# Reading a nanobody's interface with a VapC toxin, substitution by substitution

The surface this nanobody covers includes an acidic patch at the start of a helix, strands displaying an arginine and a phenylalanine, and a helix ending in two asparagines. It belongs to a VapC family toxin from a type II toxin-antitoxin system of Treponema sp.

Target: MNDIISNKTHRIALDTNFLVDLDITVSPRHEKVLSILNDLGKSKSEIFITEDALLEYIHVVTDAKRFPNPFSIKMALERIRYINNHPHFTILHSDQDDFEICMQWIQKYNLGRKRLTDTMMAATYFNNGITELWTANANDFEIFDCFDIKSTV

Starting nanobody: EVQLVESGGGLVQPGGSLRLSCAASGFRFRPRYIIHWVRRAPGKGEELVARISLEDGDTYYADSVKGRFTISADISKNTAYLQMNSLRVEDTAVYYCARGRALKSKMRTSYHIHHWGQGTLVTVSS

Predicted complex (target, then binder):
Amino acid sequence: MNDIISNKTHRIALDTNFLVDLDITVSPRHEKVLSILNDLGKSKSEIFITEDALLEYIHVVTDAKRFPNPFSIKMALERIRYINNHPHFTILHSDQDDFEICMQWIQKYNLGRKRLTDTMMAATYFNNGITELWTANANDFEIFDCFDIKSTV
Amino acid sequence: EVQLVESGGGLVQPGGSLRLSCAASGFRFRPRYIIHWVRRAPGKGEELVARISLEDGDTYYADSVKGRFTISADISKNTAYLQMNSLRVEDTAVYYCARGRALKSKMRTSYHIHHWGQGTLVTVSS
Repeated sequence: MNDIISNKTHRIALDTNFLVDLDITVSPRHEKVLSILNDLGKSKSEIFITEDALLEYIHVVTDAKRFPNPFSIKMALERIRYINNHPHFTILHSDQDDFEICMQWIQKYNLGRKRLTDTMMAATYFNNGITELWTANANDFEIFDCFDIKSTV
Repeated sequence: EVQLVESGGGLVQPGGSLRLSCAASGFRFRPRYIIHWVRRAPGKGEELVARISLEDGDTYYADSVKGRFTISADISKNTAYLQMNSLRVEDTAVYYCARGRALKSKMRTSYHIHHWGQGTLVTVSS
């Protein structure tokens, strides 16, 4: 069922890897995600990202095993503050109902320990009615059968 | 597991009153929830009749029912109500209770409904 009262605008969910590809400019996907973000800005899109995705972002961009010049924790936090203050970005905060859906999906799809953060993020987007999801890992989210998945690859 | 069960529908004459109840089970009412009453008349689409925020009690009513219908919730009984007064033939519909929440972005507030009840038929006829 659709929103009964809302004057629909385009609502977009981001996976962690979108932000990583945006900020790590040597990423092979950097130019594509930059172009996508620009197009989303032109279309008056509301852009959503979960707390879990932002914590994973910090974990990834500060990892010296992944990058010769990783972000400092300070630089990563400054980036998150920029997102928090940006008029088109909204940080979603998960609640008990989102967590319950996450636990149900972990059980239903027999998901392992490497899927916990992805599933919590997905459950939060789903329970907020945000179904257009941009990711480099489309296969990870197809199993939930509730997203319009847009690939950044 | 999450269920909303409507009751109180029936046949009533124009000018009469009915009180619909929506009993929730499988979850407790919480401030973040919005309870909606939505109706579907024969041959028509869905119309939002009323909603109430469990956080602050703020309400909305469709113009077609404003002044005649009152939505309320009793958190301790895990139940919402729709008091319908001065009923008219055009109020004839299946009435659904629904639970949702507000999605607040920096640009706007929108509403997403998670769960629907089965509906209760209200017939207003001479």

Numbering runs sequentially along each chain, without an antibody scheme. The binder's CDR1 meets target D95, Q96 and D97, while CDR3 spreads from that patch across target N127, N128, F48 and R11. All structures and binding outcomes here are computer predictions, not measurements. Each step modifies the incumbent, the best design so far.

## 1. S110E

Carrying S110E, the binder is predicted to hold the target more weakly than the incumbent does. In CDR3, S110 hydrogen-bonds to target R11. Glutamate could in principle pair with that arginine, but the variant cannot be placed reliably, so no contacts explain the loss. Serine stays.

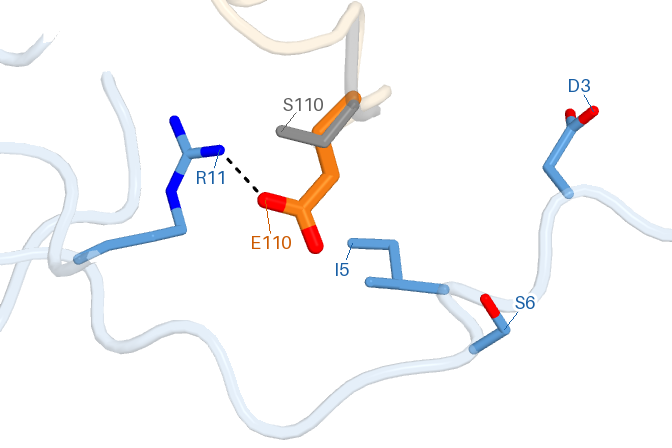
S110E, with the old side chain in gray, the new one in orange, and target D3, I5, S6 and R11 in blue. Dashes in these pictures mark polar contacts in a single prediction; the text goes by what most predictions agree on, which may be fewer bonds.

## 2. H114Q

The modeled complex suggests that H114Q tightens binding relative to the incumbent. Like histidine, glutamine at this CDR3 position rests against target N127 and hydrogen-bonds to its backbone and side chain. Elsewhere, binder R30 loses its salt bridge to target D97. The flexible amide may offer better geometry, although the contacts do not explain the gain. H114Q is carried forward.

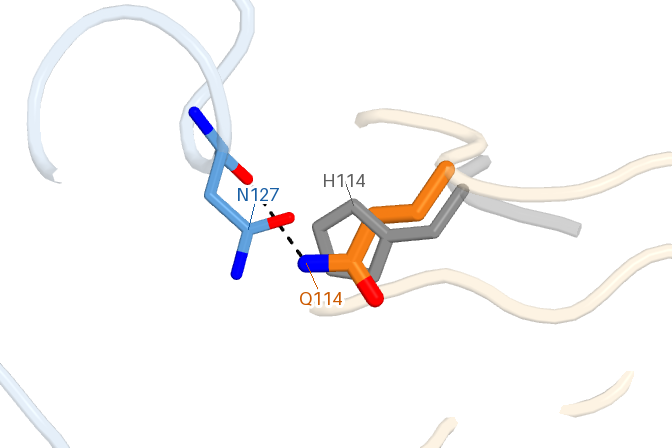
H114Q beside target N127.

## 3. Y33I and R108G

The Y33I, R108G variant is expected to bind less strongly than the incumbent. In CDR1, Y33 lies against target D97 and hydrogen-bonds to it, whereas isoleucine only grazes it. In CDR3, glycine gives up R108's packing against target T9 and E46 and its salt bridge to the latter. The binder shifts, trading several other contacts. Either substitution could be responsible, and neither is kept.

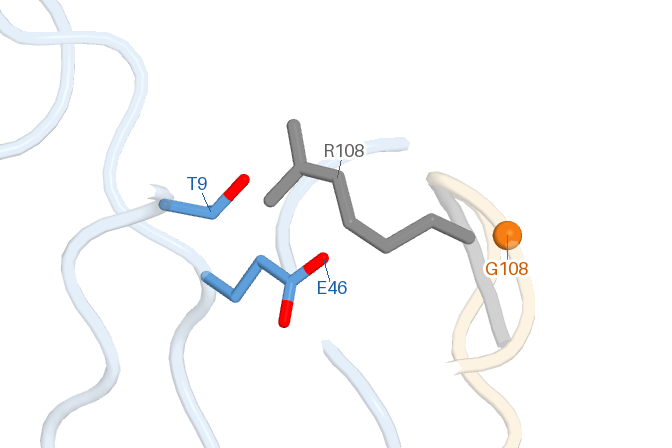
R108G with target T9 and E46.

## 4. R101L and L103E

For R101L with L103E, both in CDR3, the predicted verdict is strongly unfavorable. R101 forms salt bridges with target D95 and D98 and a hydrogen bond with target N128, while L103 nestles against target F48, N128 and I130. The variant has no dependable pose. Removing polar bonds and pushing a charge into a largely nonpolar site are both plausible costs. The incumbent stands.

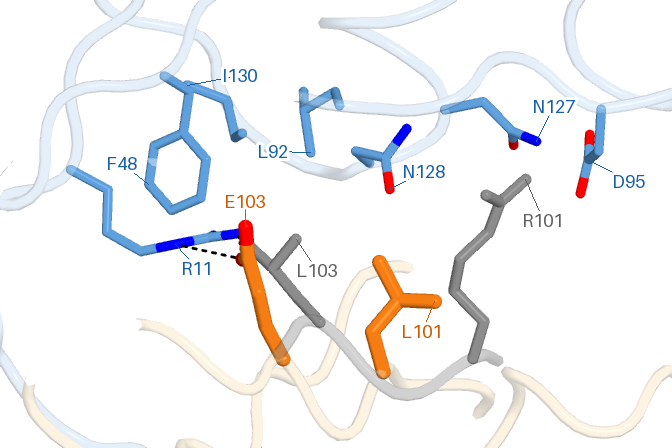
R101L and L103E among target R11, F48, D95, N128 and I130.

## 5. T109H and Y111K

The computed verdict on T109H with Y111K is severely detrimental. Both CDR3 positions lie by target N2, which T109 brushes and Y111 leans on. Losing the aromatic ring may matter, but the new complex is too uncertain to interpret and the two effects cannot be separated here. Both substitutions are dropped.

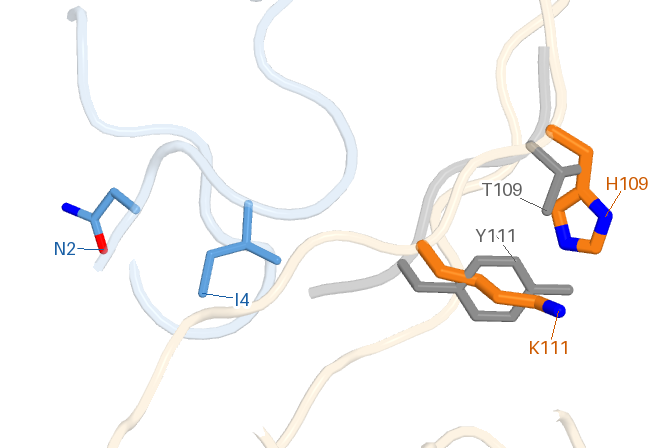
T109H and Y111K near target N2 and I4.

## 6. L103V

With L103V, the binder forms a stronger predicted interaction than the incumbent. Valine keeps leucine's contacts with target F48 and N128, gives up target I130, and now meets target R11 through packing and a hydrogen bond from the binder's backbone. Binder K106 loses its packing against target F89. The shorter nonpolar side chain may let CDR3 settle closer to the target's strands. L103V joins H114Q.

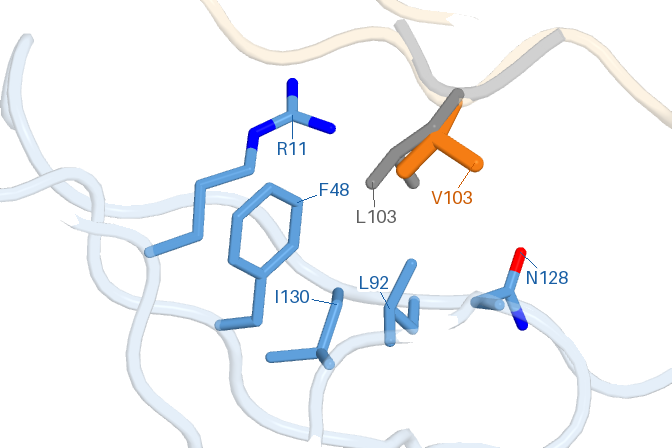
L103V surrounded by target R11, F48, L92, N128 and I130.

## 7. T109H

Modeling suggests that T109H alone loosens binding compared with the incumbent. Threonine hardly reaches target N2 and histidine finds no lasting partner, so the contacts say little. Perhaps the small, branched threonine supports the loop's shape. This hints that T109H contributed to the loss in step 5, and T109 stays.

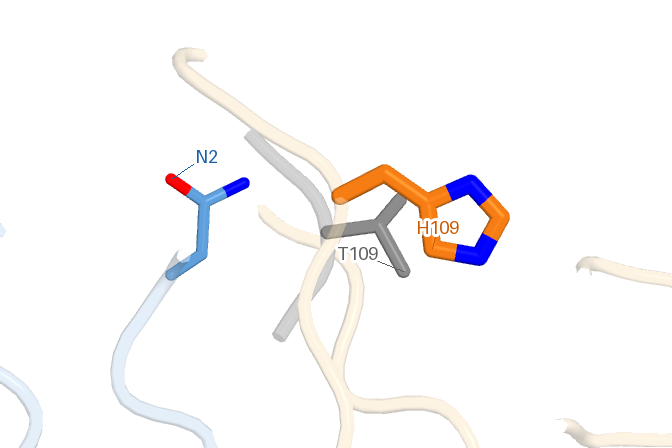
T109H beside target N2.

## 8. R30M and S110E

The variant combining R30M and S110E is predicted to bind more strongly than the incumbent. In CDR1, R30 by now only skims target Q96 and D97, and methionine makes no persistent contact. E110 replaces serine's hydrogen bond to target R11 with a salt bridge, lies against target K8 and R11, and hydrogen-bonds to the backbone of target T9. Binder K106 and M107 lose contacts with target T90 and K44, respectively.

It is tempting to credit glutamate, but this step cannot separate the pair, and S110E alone hurt in step 1. Both substitutions are carried forward.

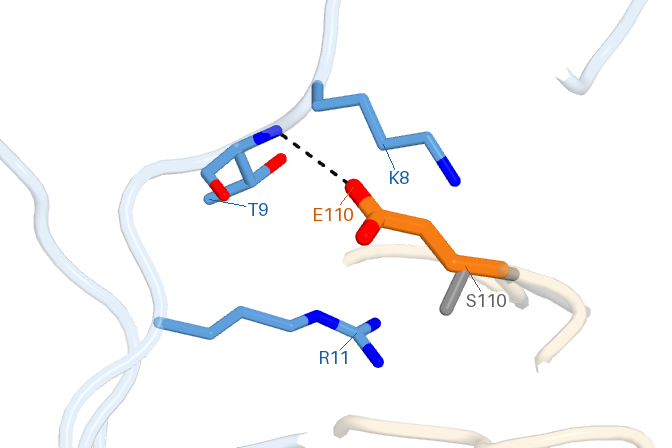
S110E with target K8, T9 and R11.

## 9. R51Y and H112I

For R51Y with H112I, the modeled binding verdict is highly unfavorable. Neither residue at CDR2 position 51 steadily touches the target. In CDR3, H112 covers target N128 and G129, but isoleucine reaches only the former. Among other rearrangements, binder R101 loses its hydrogen bond to target N128, and binder R108 approaches the like-charged target R11. H112I is the likelier cause, though it is not isolated. Neither is kept.

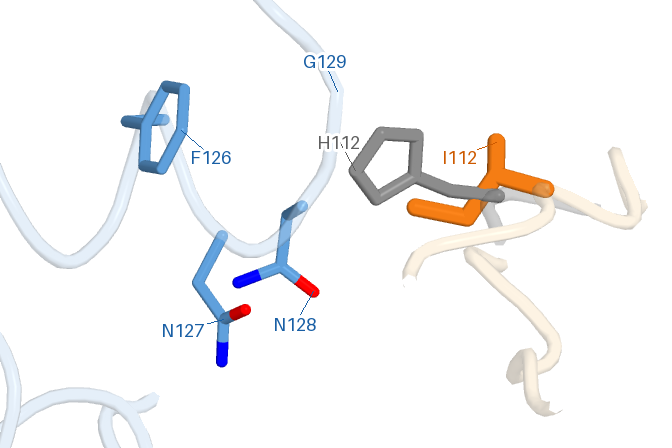
H112I beside target F126, N127, N128 and G129.

## 10. R101N

R101N is computed to be essentially inconsequential. Asparagine retains the hydrogen bond to target N128 but loses the salt bridges to target D95 and D98. Meanwhile, binder R32 gains packing against target D95, and Q114 loses one hydrogen bond to target N127. The two salt bridges appear dispensable, at least with that polar link preserved. Without a gain, R101 stays.

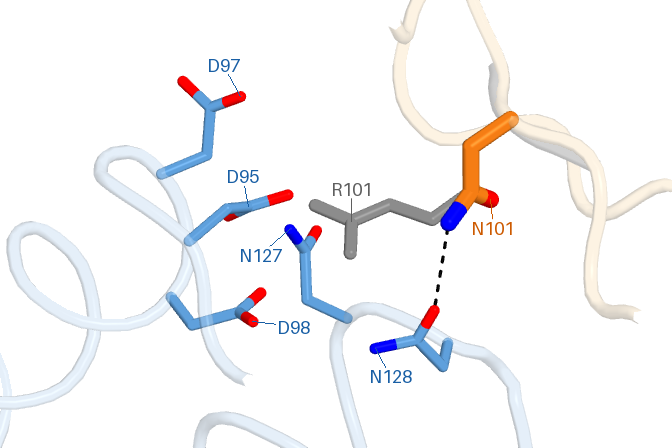
R101N with target D95, D97, D98, N127 and N128.

## 11. R101E

Carrying R101E, the binder forms a far weaker predicted interaction than the incumbent. No trustworthy pose emerges, but glutamate would put a negative charge where arginine pairs with target D95 and D98. Since neutral asparagine is tolerated, repulsion is a better explanation than the loss of positive charge. The substitution is discarded.

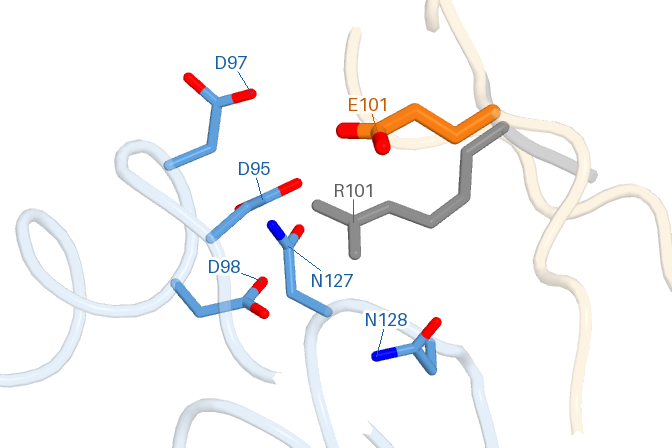
R101E laid onto the earlier design's pose, with target D95, D97, D98, N127 and N128.

## 12. R51T

The modeled complex suggests that R51T leaves binding about level with the incumbent. Neither side chain holds a contact with the target, although binder K106 regains its backbone hydrogen bond to target T90. This tolerance fits the suspicion about H112I in step 9, but bulky tyrosine need not behave like threonine. R51 remains.

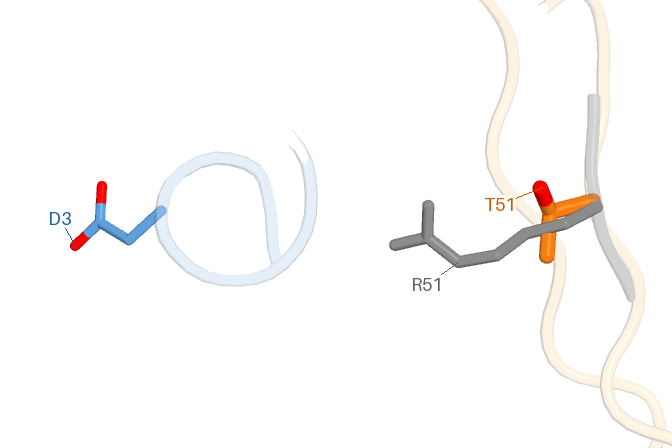
R51T with target D3.

## 13. R32W and R99L

The R32W, R99L variant is expected to bind much less strongly than the incumbent. In CDR1, R32 forms salt bridges with target D95 and D97, while R99 in CDR3 scarcely meets the latter. The variant's placement is uncertain. Stripping two positive charges from beside the acidic patch is a plausible cause, as is tryptophan's bulk. Both arginines stay.

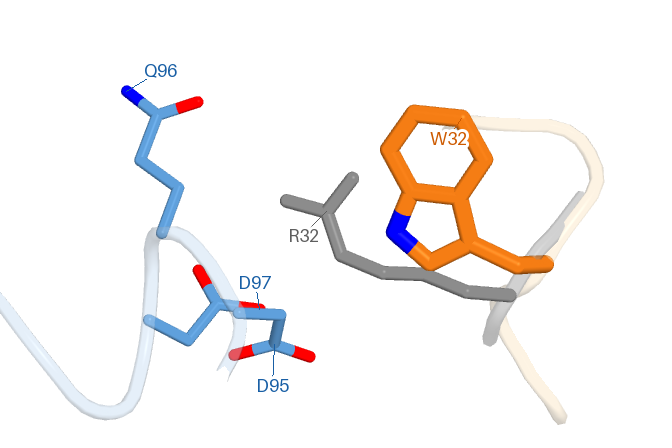
R32W laid onto the earlier design's pose, with target D95, Q96 and D97.

## 14. R32E

For R32E, the predicted binding verdict is sharply unfavorable. Glutamate cannot replace arginine's salt bridges to target D95 and D97 and would probably repel both. No reliable pose confirms this, but it echoes the charge reversal in step 11. The incumbent is unchanged.

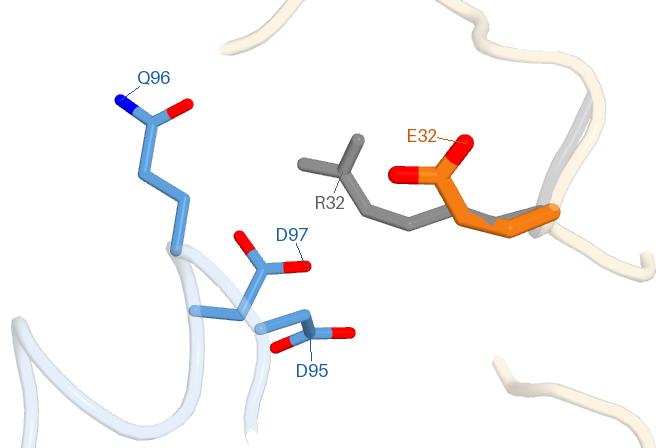
R32E superimposed on the earlier design's pose, with target D95, Q96 and D97.

## 15. E110S

The computed verdict on E110S is roughly neutral. Serine trades glutamate's contacts with target K8, T9 and R11 for a hydrogen bond to R11, while binder K106 and M107 recover the contacts lost in step 8. Because this variant retains R30M, that substitution probably accounts for the step 8 gain, for reasons the contacts do not reveal. The incumbent keeps E110.

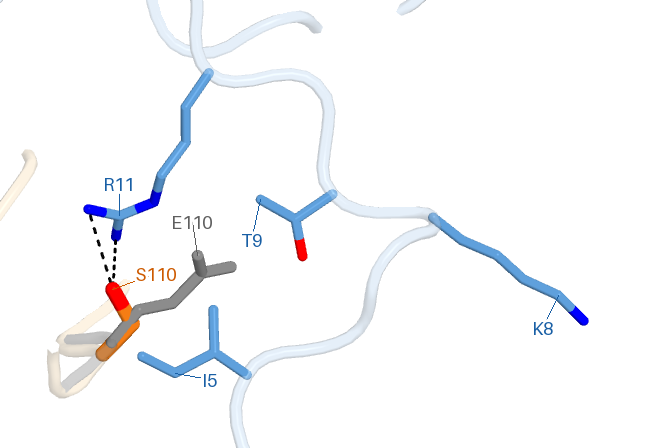
E110S with target I5, K8, T9 and R11.

## The resulting design and what the target favors

The best design carries R30M, L103V, S110E and H114Q. It is predicted to bind far better than the start, with a confidently modeled interface.

Final nanobody: EVQLVESGGGLVQPGGSLRLSCAASGFRFMPRYIIHWVRRAPGKGEELVARISLEDGDTYYADSVKGRFTISADISKNTAYLQMNSLRVEDTAVYYCARGRAVKSKMRTEYHIQHWGQGTLVTVSS

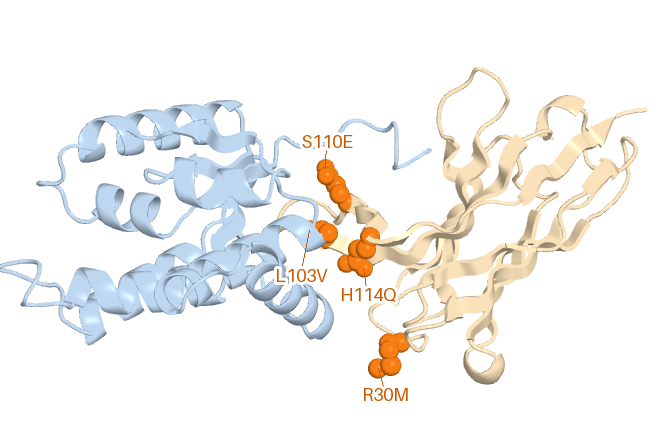
The final complex, with the target in pale blue, the binder in pale orange, and side chains that differ from the start as orange spheres.

Facing the target's acidic D95, D97 and D98, the predictions favor arginine at binder position 32, alongside a hydrogen-bonding tyrosine at 33. Position 101 accepts arginine or asparagine, both of which bond to target N128. Valine is preferred to leucine at 103, against target F48, and glutamine to histidine at 114, against target N127. Methionine appears preferable to arginine at 30, and with it either serine or glutamate serves at 110.

Binder K106 bonds to the backbone of target I83, N84, H86 and F89, though no step tests it. R108, Y111 and H112 seem worth keeping, on the evidence of paired substitutions only. The predictions disfavor histidine at 109 and, most clearly, negative charge at binder positions 32 and 101.